# Designing a minibinder against a Hornefia methyltransferase

The target is ribosomal RNA small subunit methyltransferase J from Hornefia, or possibly one domain of it. The site combines strands near its N-terminus with adjoining loops and helices.

Target sequence: MVLRFGRQGLCLEVGGQSLRGDFTKLLPRLRPSALRRETLVRAARFRRTCGRYETCNETGDLDVSAPGKPAEGDCGRSMFPQLTAVDATAGLGEDSLLLAAMGFHVQLCEYNPVIAALLRDALRRAAEIPELEEIAGRMRLIEGDSRTLLRELVEPPDLILLDPMFPERRKNSLSKKKLQLLQRLEQPCEDESGLLRAALDAGPRKIVIKRPVRGDFLAGCRPGYSITGKLIRYDCLVLPEHERMNRGECNHVEHE

Starting binder, 64 residues: RRLAIVSKEEEGDLWVYKYYDEANPSDKSGKWTLKLNKYNFDYEIIGENVEDVEVDIPISLPKQ

The two are predicted to dock like this:
Amino acid sequence: MVLRFGRQGLCLEVGGQSLRGDFTKLLPRLRPSALRRETLVRAARFRRTCGRYETCNETGDLDVSAPGKPAEGDCGRSMFPQLTAVDATAGLGEDSLLLAAMGFHVQLCEYNPVIAALLRDALRRAAEIPELEEIAGRMRLIEGDSRTLLRELVEPPDLILLDPMFPERRKNSLSKKKLQLLQRLEQPCEDESGLLRAALDAGPRKIVIKRPVRGDFLAGCRPGYSITGKLIRYDCLVLPEHERMNRGECNHVEHE
Amino acid sequence: RRLAIVSKEEEGDLWVYKYYDEANPSDKSGKWTLKLNKYNFDYEIIGENVEDVEVDIPISLPKQ
Repeated sequence: MVLRFGRQGLCLEVGGQSLRGDFTKLLPRLRPSALRRETLVRAARFRRTCGRYETCNETGDLDVSAPGKPAEGDCGRSMFPQLTAVDATAGLGEDSLLLAAMGFHVQLCEYNPVIAALLRDALRRAAEIPELEEIAGRMRLIEGDSRTLLRELVEPPDLILLDPMFPERRKNSLSKKKLQLLQRLEQPCEDESGLLRAALDAGPRKIVIKRPVRGDFLAGCRPGYSITGKLIRYDCLVLPEHERMNRGECNHVEHE
Repeated sequence: RRLAIVSKEEEGDLWVYKYYDEANPSDKSGKWTLKLNKYNFDYEIIGENVEDVEVDIPISLPKQ
């Protein structure tokens, strides 16, 4: 198999099949009405109890219903709060693009160097496209182990997204052969408990865990609530601001 | 425009590949260069009319 470099960007080619990161395919989903209906977006939403301006504390729910900020950001006043997210298993970055479209500043973690290269190239190309430039500007790829990144964060993110399973495809995302290529590149998470522990220890306000609709809870940890789509369930853990979670235990349900 | 590998050399954290034009195989002076980071695959293509060329490298899958 080969990596091909050229004007269309970076491609992985195996036996006449090609895989490329391409955020332009997501443009229809980024329209405001379509974005609001995304199951992930509903799971990642925060309720606002204060304004976004520097006089308000980010300890309550945050309102992300208005993605983009035509005049809310002022570089001279750069100390006001922003929504931050970590996508611990970025893959080709589709979920991270949706989070960035909501207004999150997203750190994308990808361990596989080939997938990270495809994602880096997709982000570079997206930054040159007017419809994607601002969204791509909120996304930062970090290559490596997400558990290490999560332990090294200086400040807790508002949101952590976990997708420890093999890349299951929604209808029309990839062909069967392209899905098989992606599965051969992706390594399954060998330490689901370690990943969840690292996320809990990072102290976010919410953890969103991507599961199959009929799948077990990640590491047996019962979520506070779930948002269920057709093929994907998003299990949501809301962390109390003042309470510490015990390492190695989930809230209320240790057996699940 | 399809190019073929002339050479591969190591320069610190980079692989440096040189390429020639398959349509002119008598000239293997390596007019196109791919500089490729060994670890993150960050890259630069240098040479004449780089917009019109594609270069490739063979890779192996990390797992069986």

The structures are computed, and every statement about binding is a prediction drawn from a modeled interface, not a measurement.

At the start, the binder's fifth strand pairs with the target strand running from Met1 to Phe5, while its fourth reaches the target helix bearing Val114, Ala117 and Asp121. Each round mutates the best binder so far, called the parent. Residues belong to the binder unless marked as the target's.

## The fourth and fifth strands and the loop at position 40

Q: In round 1, what does Tyr43Ala do in the fourth strand?

A: It is predicted to be neutral, and the parent stays. Tyrosine packs on target Phe5 and hydrogen-bonds to target Asp121, whereas alanine only grazes Phe5. Leu36, Ile59 and Leu61 also shed some packing. The contacts do not explain why these losses cost so little, but the tyrosine appears dispensable.

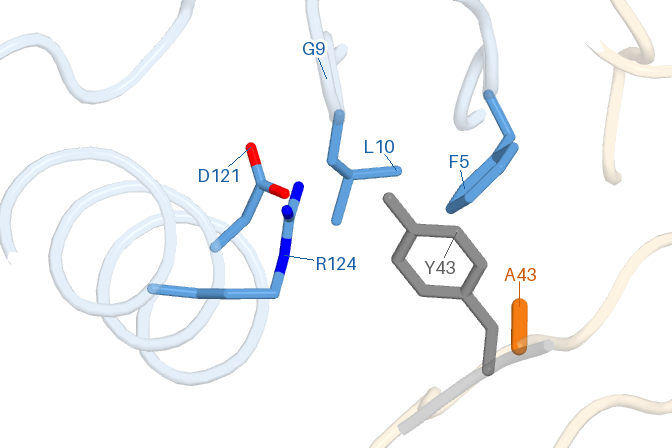
Tyr43Ala near target Phe5 and Asp121, with the old side chain gray, the new one orange and target residues blue. Throughout, dashed lines are the polar contacts of just the one model drawn; some don't hold up in repeat predictions, and the text doesn't count them.

Q: Round 2 combines Tyr39Pro, Tyr43Lys and Val55Thr. How does it fare?

A: The set is expected to hurt greatly and is dropped. No reliable bound arrangement emerges. In the parent, loop residue Tyr39 brushes target Pro113 and Glu143, while Tyr43 and Val55 cover target Phe5. Surrounding that ring with more polar groups may be costly, as may stiffening the loop, but the effects cannot be separated.

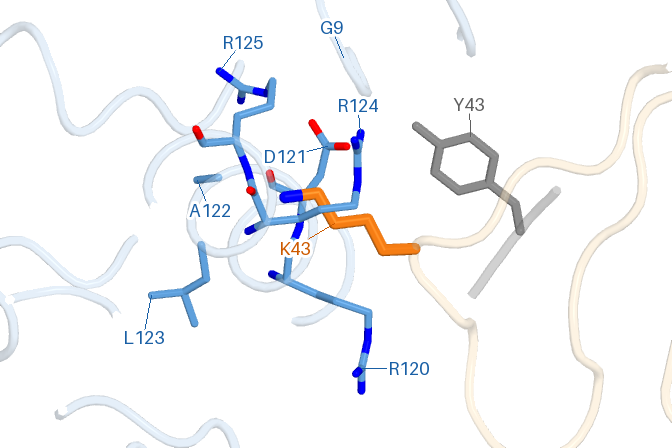
Tyr43Lys laid onto the parent's pose, near target Arg120, Asp121 and Arg124.

Q: What follows from Val53Ser, in the fifth strand, in round 3?

A: It is predicted to be deleterious, so valine stays. Both residues only skim target Phe5, Gly6 and Arg7. Elsewhere, Tyr43 gains packing on target Leu10, while Leu36 loses target Phe5 and Ile59 loses target Leu12. Branched valine favors strands and may be supporting the binder's own sheet.

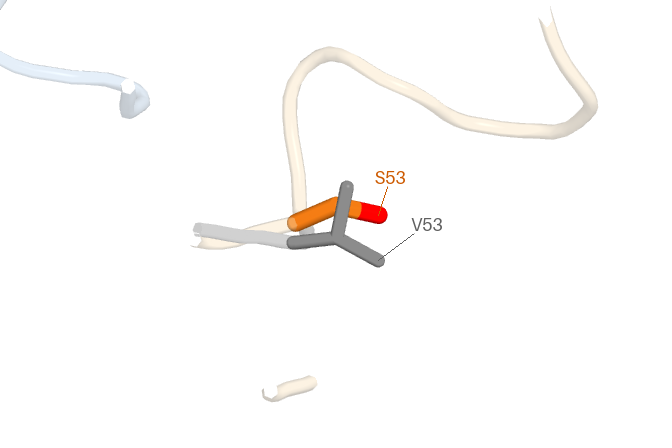
Val53Ser, with no target residue close enough to be drawn.

Q: Round 4 puts Asn40Tyr into the loop before the fourth strand. With what effect?

A: The prediction is strongly deleterious, and the mutation is discarded. Asparagine lies lightly against target Ala117, Arg120 and Glu143; with tyrosine, the binder cannot be placed with confidence. The ring may crowd this spot, or the loop may need a backbone shape that asparagine adopts readily.

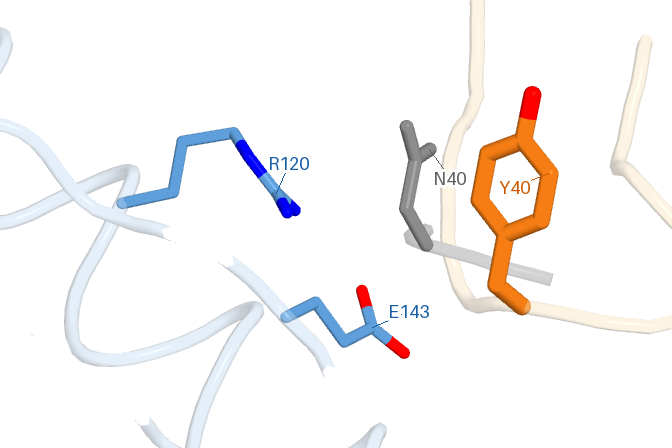
Asn40Tyr beside target Arg120 and Glu143.

Q: And Asn40Glu, in round 5?

A: It is expected to hurt, and Asn40 is retained. Glutamate packs on target Glu143 and makes a backbone hydrogen bond to target Arg120, which also gains a salt bridge from Asp42. Tyr43 picks up target Leu10. However, Leu34 and Leu36 lose target Phe5, and Phe41 loses target Ala117. The lost hydrophobic packing plausibly outweighs the gains.

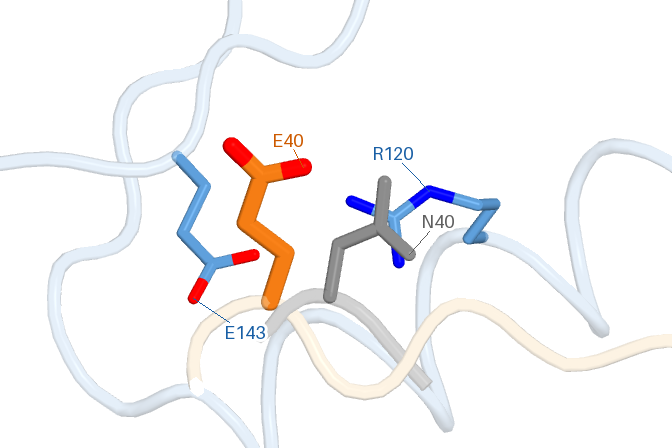
Asn40Glu beside target Arg120 and Glu143.

## Around target Phe5 and Met1

Q: Round 6 tries Val55Phe in the fifth strand. What is the result?

A: It is predicted to be beneficial and gives a new parent. Like valine, phenylalanine packs on target Phe5 and shares a backbone hydrogen bond with it, but its ring probably covers that aromatic side chain more fully. Asp42 gains packing and a salt bridge with target Arg120, while Ile59 loses target Leu12.

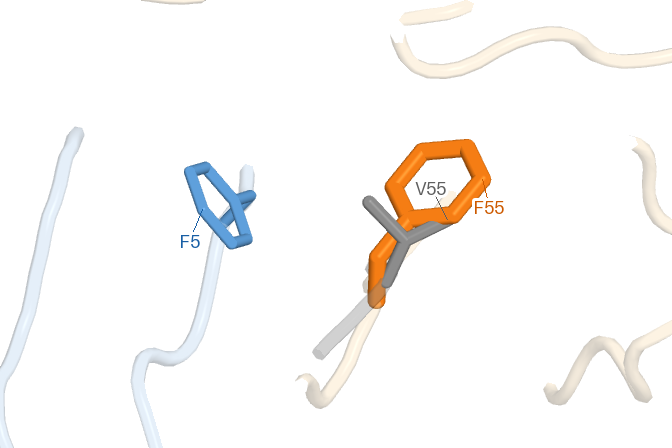
Val55Phe against target Phe5.

Q: How do Leu34Glu, Tyr39Phe and Glu54Gln perform together in round 7?

A: They are expected to hurt severely, and none is kept. The model finds no dependable pose. In the parent, third-strand Leu34 packs on target Phe5, Tyr39 grazes target Pro113, and Glu54 packs on target Arg4 and Gly6. Burying a carboxylate beside Phe5 is a plausible cause, though this round does not isolate it.

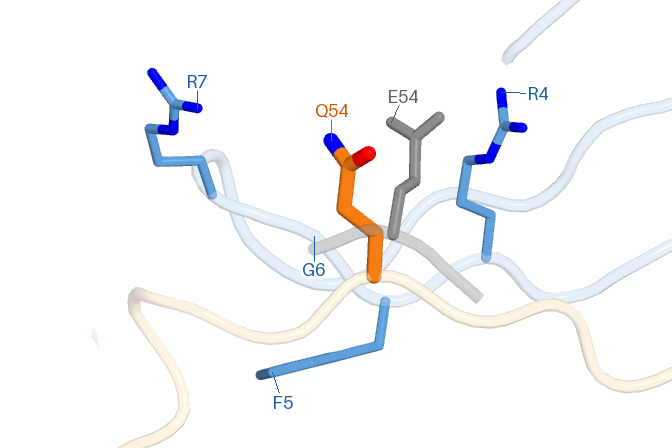
Glu54Gln near target Arg4, Phe5, Gly6 and Arg7.

Q: Round 8 brings Leu36Val, Phe41Tyr and Leu61Arg. What happens?

A: The combination is predicted to be highly deleterious and is set aside. Val36 lacks leucine's light touch on target Phe5. Tyr41 keeps target Leu3, Pro113 and Val114 but loses Ala117. Arg61 gives up leucine's packing on target Met1 and Leu185, perhaps repelled by nearby target Arg184. Although Ile59 gains target Val2, Leu34 leaves Phe5 and Tyr43 loses its bond to target Asp121. No single mutation can be blamed.

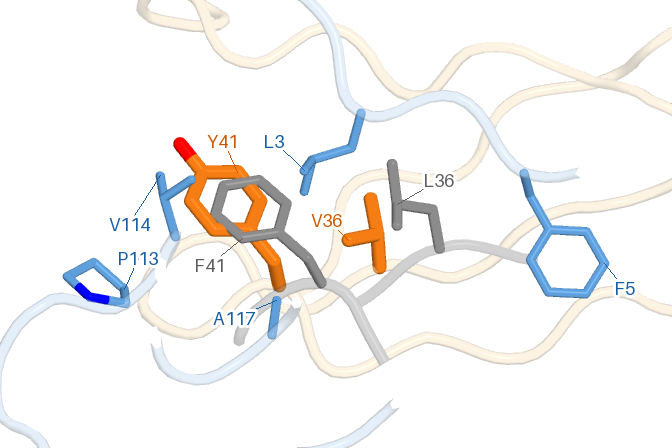
Phe41Tyr and Leu36Val near target Leu3, Phe5, Pro113, Val114 and Ala117.

Q: What does Leu61Ile, in the C-terminal loop, do in round 9?

A: Its predicted effect is neutral, leaving the parent unchanged. Isoleucine still packs on target Met1 and trades target Leu185 for Val114. One hydrophobic contact seems to replace another of similar worth.

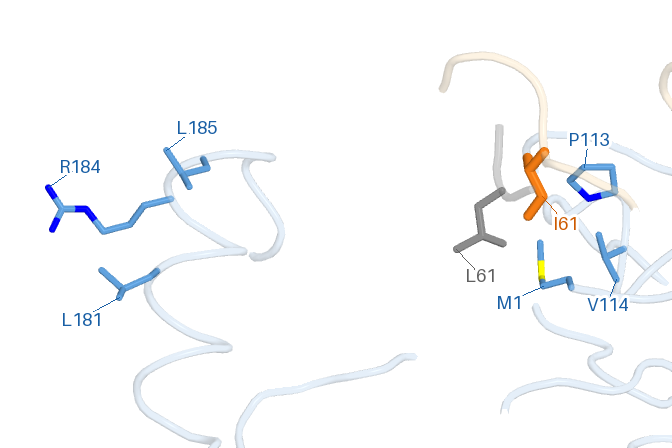
Leu61Ile among target Met1, Val114, Arg184 and Leu185.

## The pairing strand and the sheet behind it

Q: Round 10 tests Val53Ala. How does it compare with the parent?

A: Alanine is expected to hurt and is not adopted. It skims target Phe5, Gly6 and Arg7 just as valine does, and Gln64 even gains packing on target Gln187, so the contacts do not explain the decline. Together with serine, it suggests that small residues here support the strand less well.

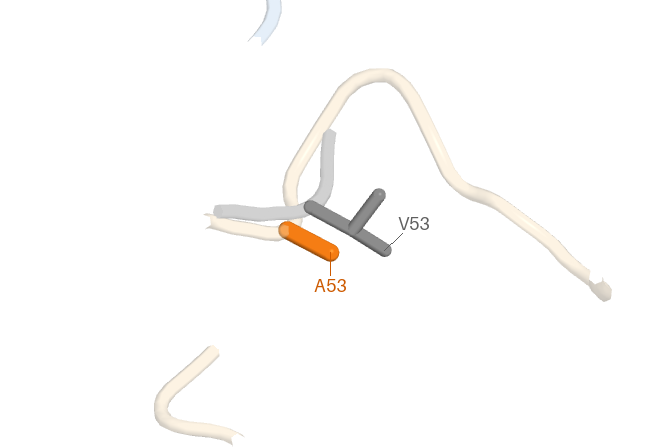
Val53Ala, with no target residue near enough to show.

Q: What comes of Glu54Leu in round 11?

A: It is predicted to be deleterious, so Glu54 remains. Leucine keeps the packing on target Arg4 but loses Gly6, while Ile59 gains target Val114. Glutamate has no salt bridge here, yet its charge may still suit this arginine-bearing edge better than a hydrocarbon does.

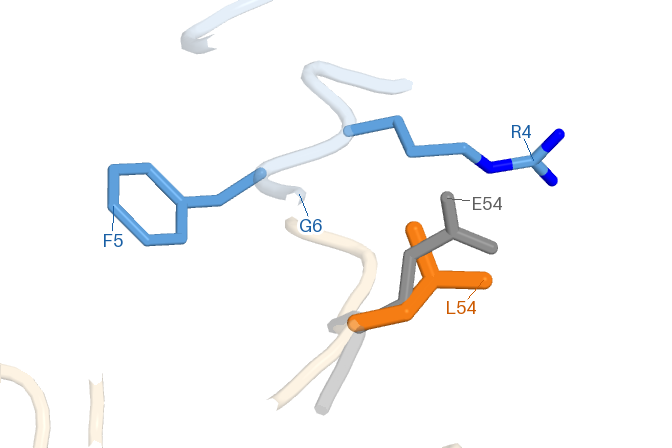
Glu54Leu beside target Arg4, Phe5 and Gly6.

Q: In round 12, what is the effect of Asp56Glu?

A: This lengthening is expected to hurt, and aspartate is kept. Both acids pack on target Val2 and Arg4 and form a salt bridge with Arg4. Glutamate, however, also comes close to target Glu13, so like-charge repulsion is the likely cost.

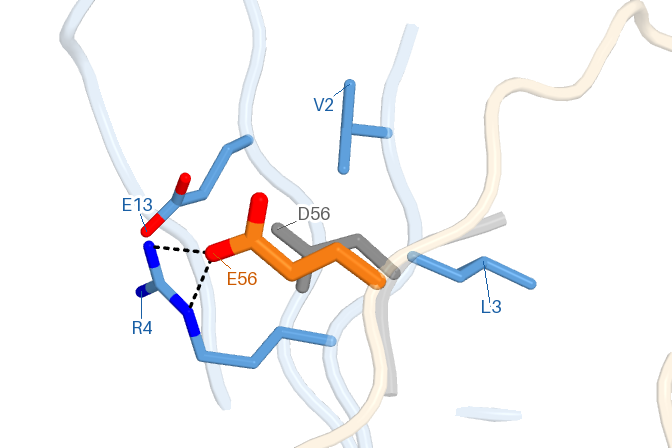
Asp56Glu near target Val2, Arg4 and Glu13.

Q: Round 13 places Leu34Pro in the third strand. How does that turn out?

A: The model predicts a strongly deleterious effect, and the parent stands. Proline still packs on target Phe5, but the salt bridge from Asp52 to target Arg7 disappears. Proline lacks a backbone NH and fits poorly within sheets, so it may distort the surface presented to the target.

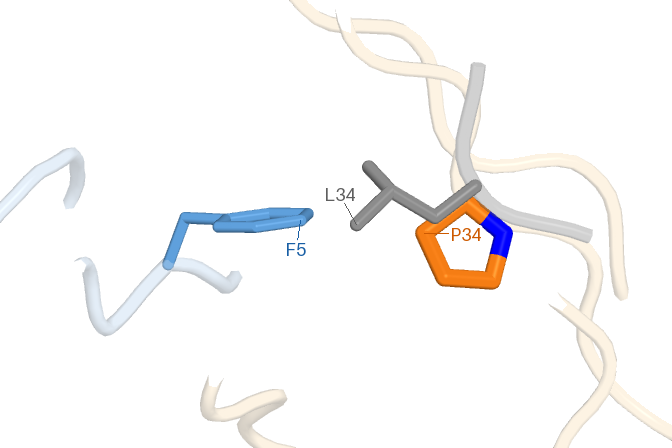
Leu34Pro next to target Phe5.

Q: What does Phe55Lys do in round 14?

A: It is expected to hurt badly, and phenylalanine stays. Phe55 supplies both packing and backbone pairing with target Phe5; the lysine variant has no trustworthy pose. A positive charge is probably unwelcome on a hydrophobic patch flanked by target Arg4 and Arg7.

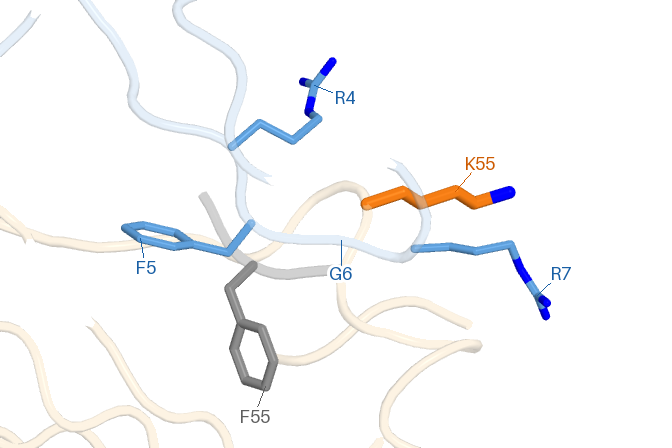
Phe55Lys laid onto the parent's pose, near target Arg4, Phe5 and Arg7.

## The binder's early strands and the rim of the site

Q: Round 15 makes Ile5Pro in the binder's first strand. What is the outcome?

A: It is predicted to be beneficial and is carried into a new parent. Neither isoleucine nor proline makes lasting contact with the target, so the contacts offer no explanation. An indirect effect on the binder's shape is possible.

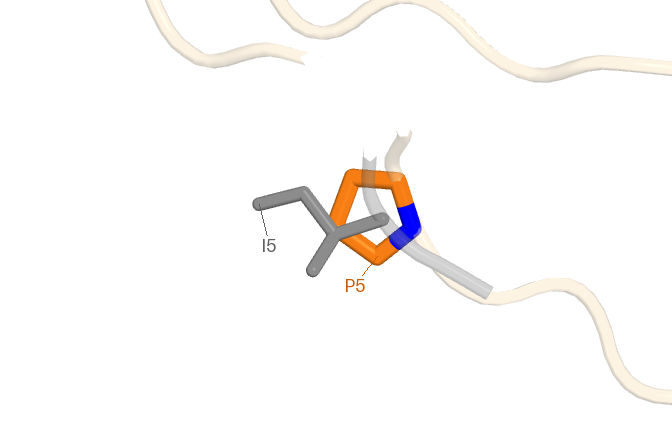
Ile5Pro, with no target residue close enough to appear.

Q: How do Asn40Gly, Asp42Tyr and Pro62Lys fare in round 16?

A: Together they are expected to hurt greatly, and all are dropped. The complex can no longer be modeled convincingly. In this parent, Asn40 makes a backbone hydrogen bond to target Arg120, Asp42 forms salt bridges with target Arg120 and Arg124, and Pro62 packs on target Val114. Removing the acid could matter, as could loosening either loop.

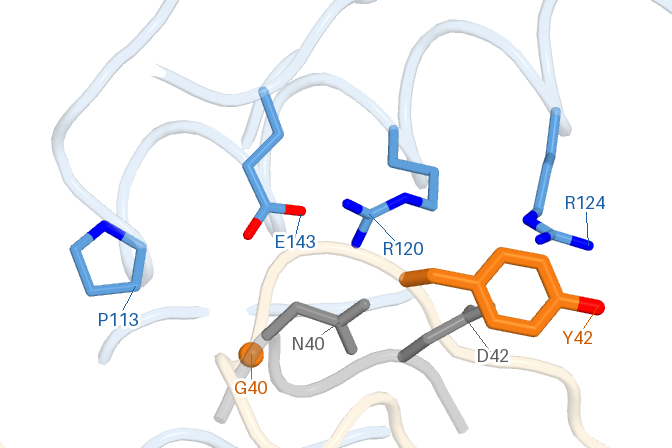
Asn40Gly and Asp42Tyr near target Arg120, Arg124 and Glu143.

Q: Round 17 joins Tyr19Leu, Glu51Pro and Leu61Glu. What do they do?

A: The set is expected to help, and all are kept. Position 19, in the second strand, has no stable target contact before or after. In the loop before the fifth strand, Glu51 packs on target Arg7, whereas proline only brushes it. Glu61 preserves leucine's packing on target Met1 and adds a salt bridge to target Arg184. That pairing is an appealing explanation, but its share of the gain is untested.

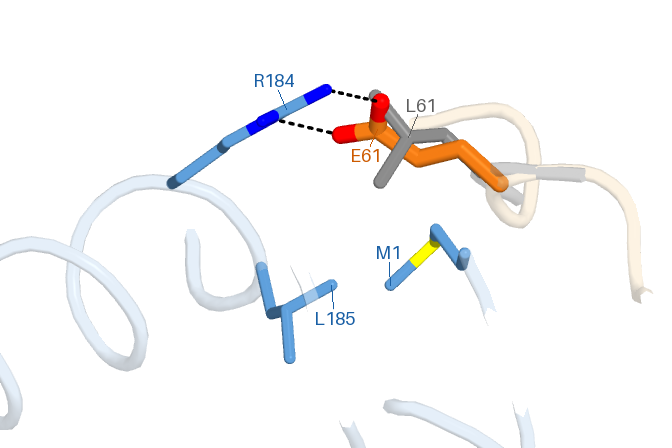
Leu61Glu near target Met1, Arg184 and Leu185.

## The assembled interface

The best design overall comes from round 17 and carries Ile5Pro, Tyr19Leu, Glu51Pro, Val55Phe and Leu61Glu. It is predicted to bind far better than the starting binder, and its interface is modeled with confidence.

Final sequence: RRLAPVSKEEEGDLWVYKLYDEANPSDKSGKWTLKLNKYNFDYEIIGENVPDVEFDIPISEPKQ

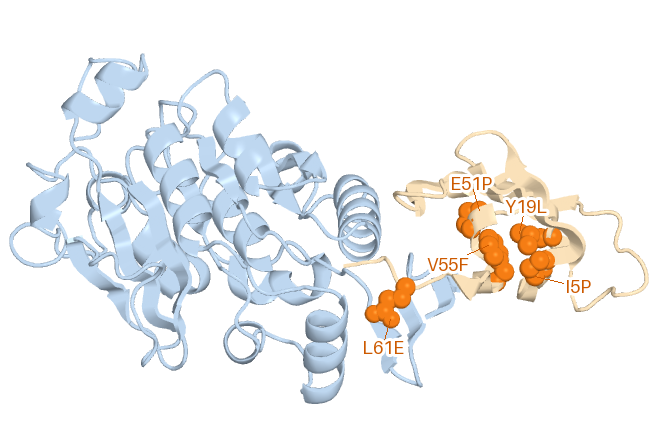
The whole final complex, with the target pale blue, the binder pale orange and side chains that differ from the start as orange spheres.

The predictions favor a binder that extends the target's sheet, with the backbones of positions 55, 57 and 59 pairing with target Phe5, Leu3 and Met1. They favor hydrophobic cover for Phe5, from phenylalanine at 55 alongside Leu34, Ile45 and Ile57, although Tyr43 can shrink to alanine. Phe41 and Pro62 supply nonpolar packing on target Pro113 and Val114.

Around this core, the favored design meets target arginines with acids: Asp56 at Arg4, Asp52 at Arg7, Asp42 at Arg120 and Arg124, and Glu61 at Arg184. Of these acids, only Asp56 is replaced on its own, and there the shorter side chain is preferred. Asn40, Val53 and Glu54 also do better than the substitutes tried.

The predictions argue against lysine at 55, proline at 34, small residues at 53, tyrosine or glutamate at 40, leucine at 54, and an acid at 56 long enough to approach target Glu13.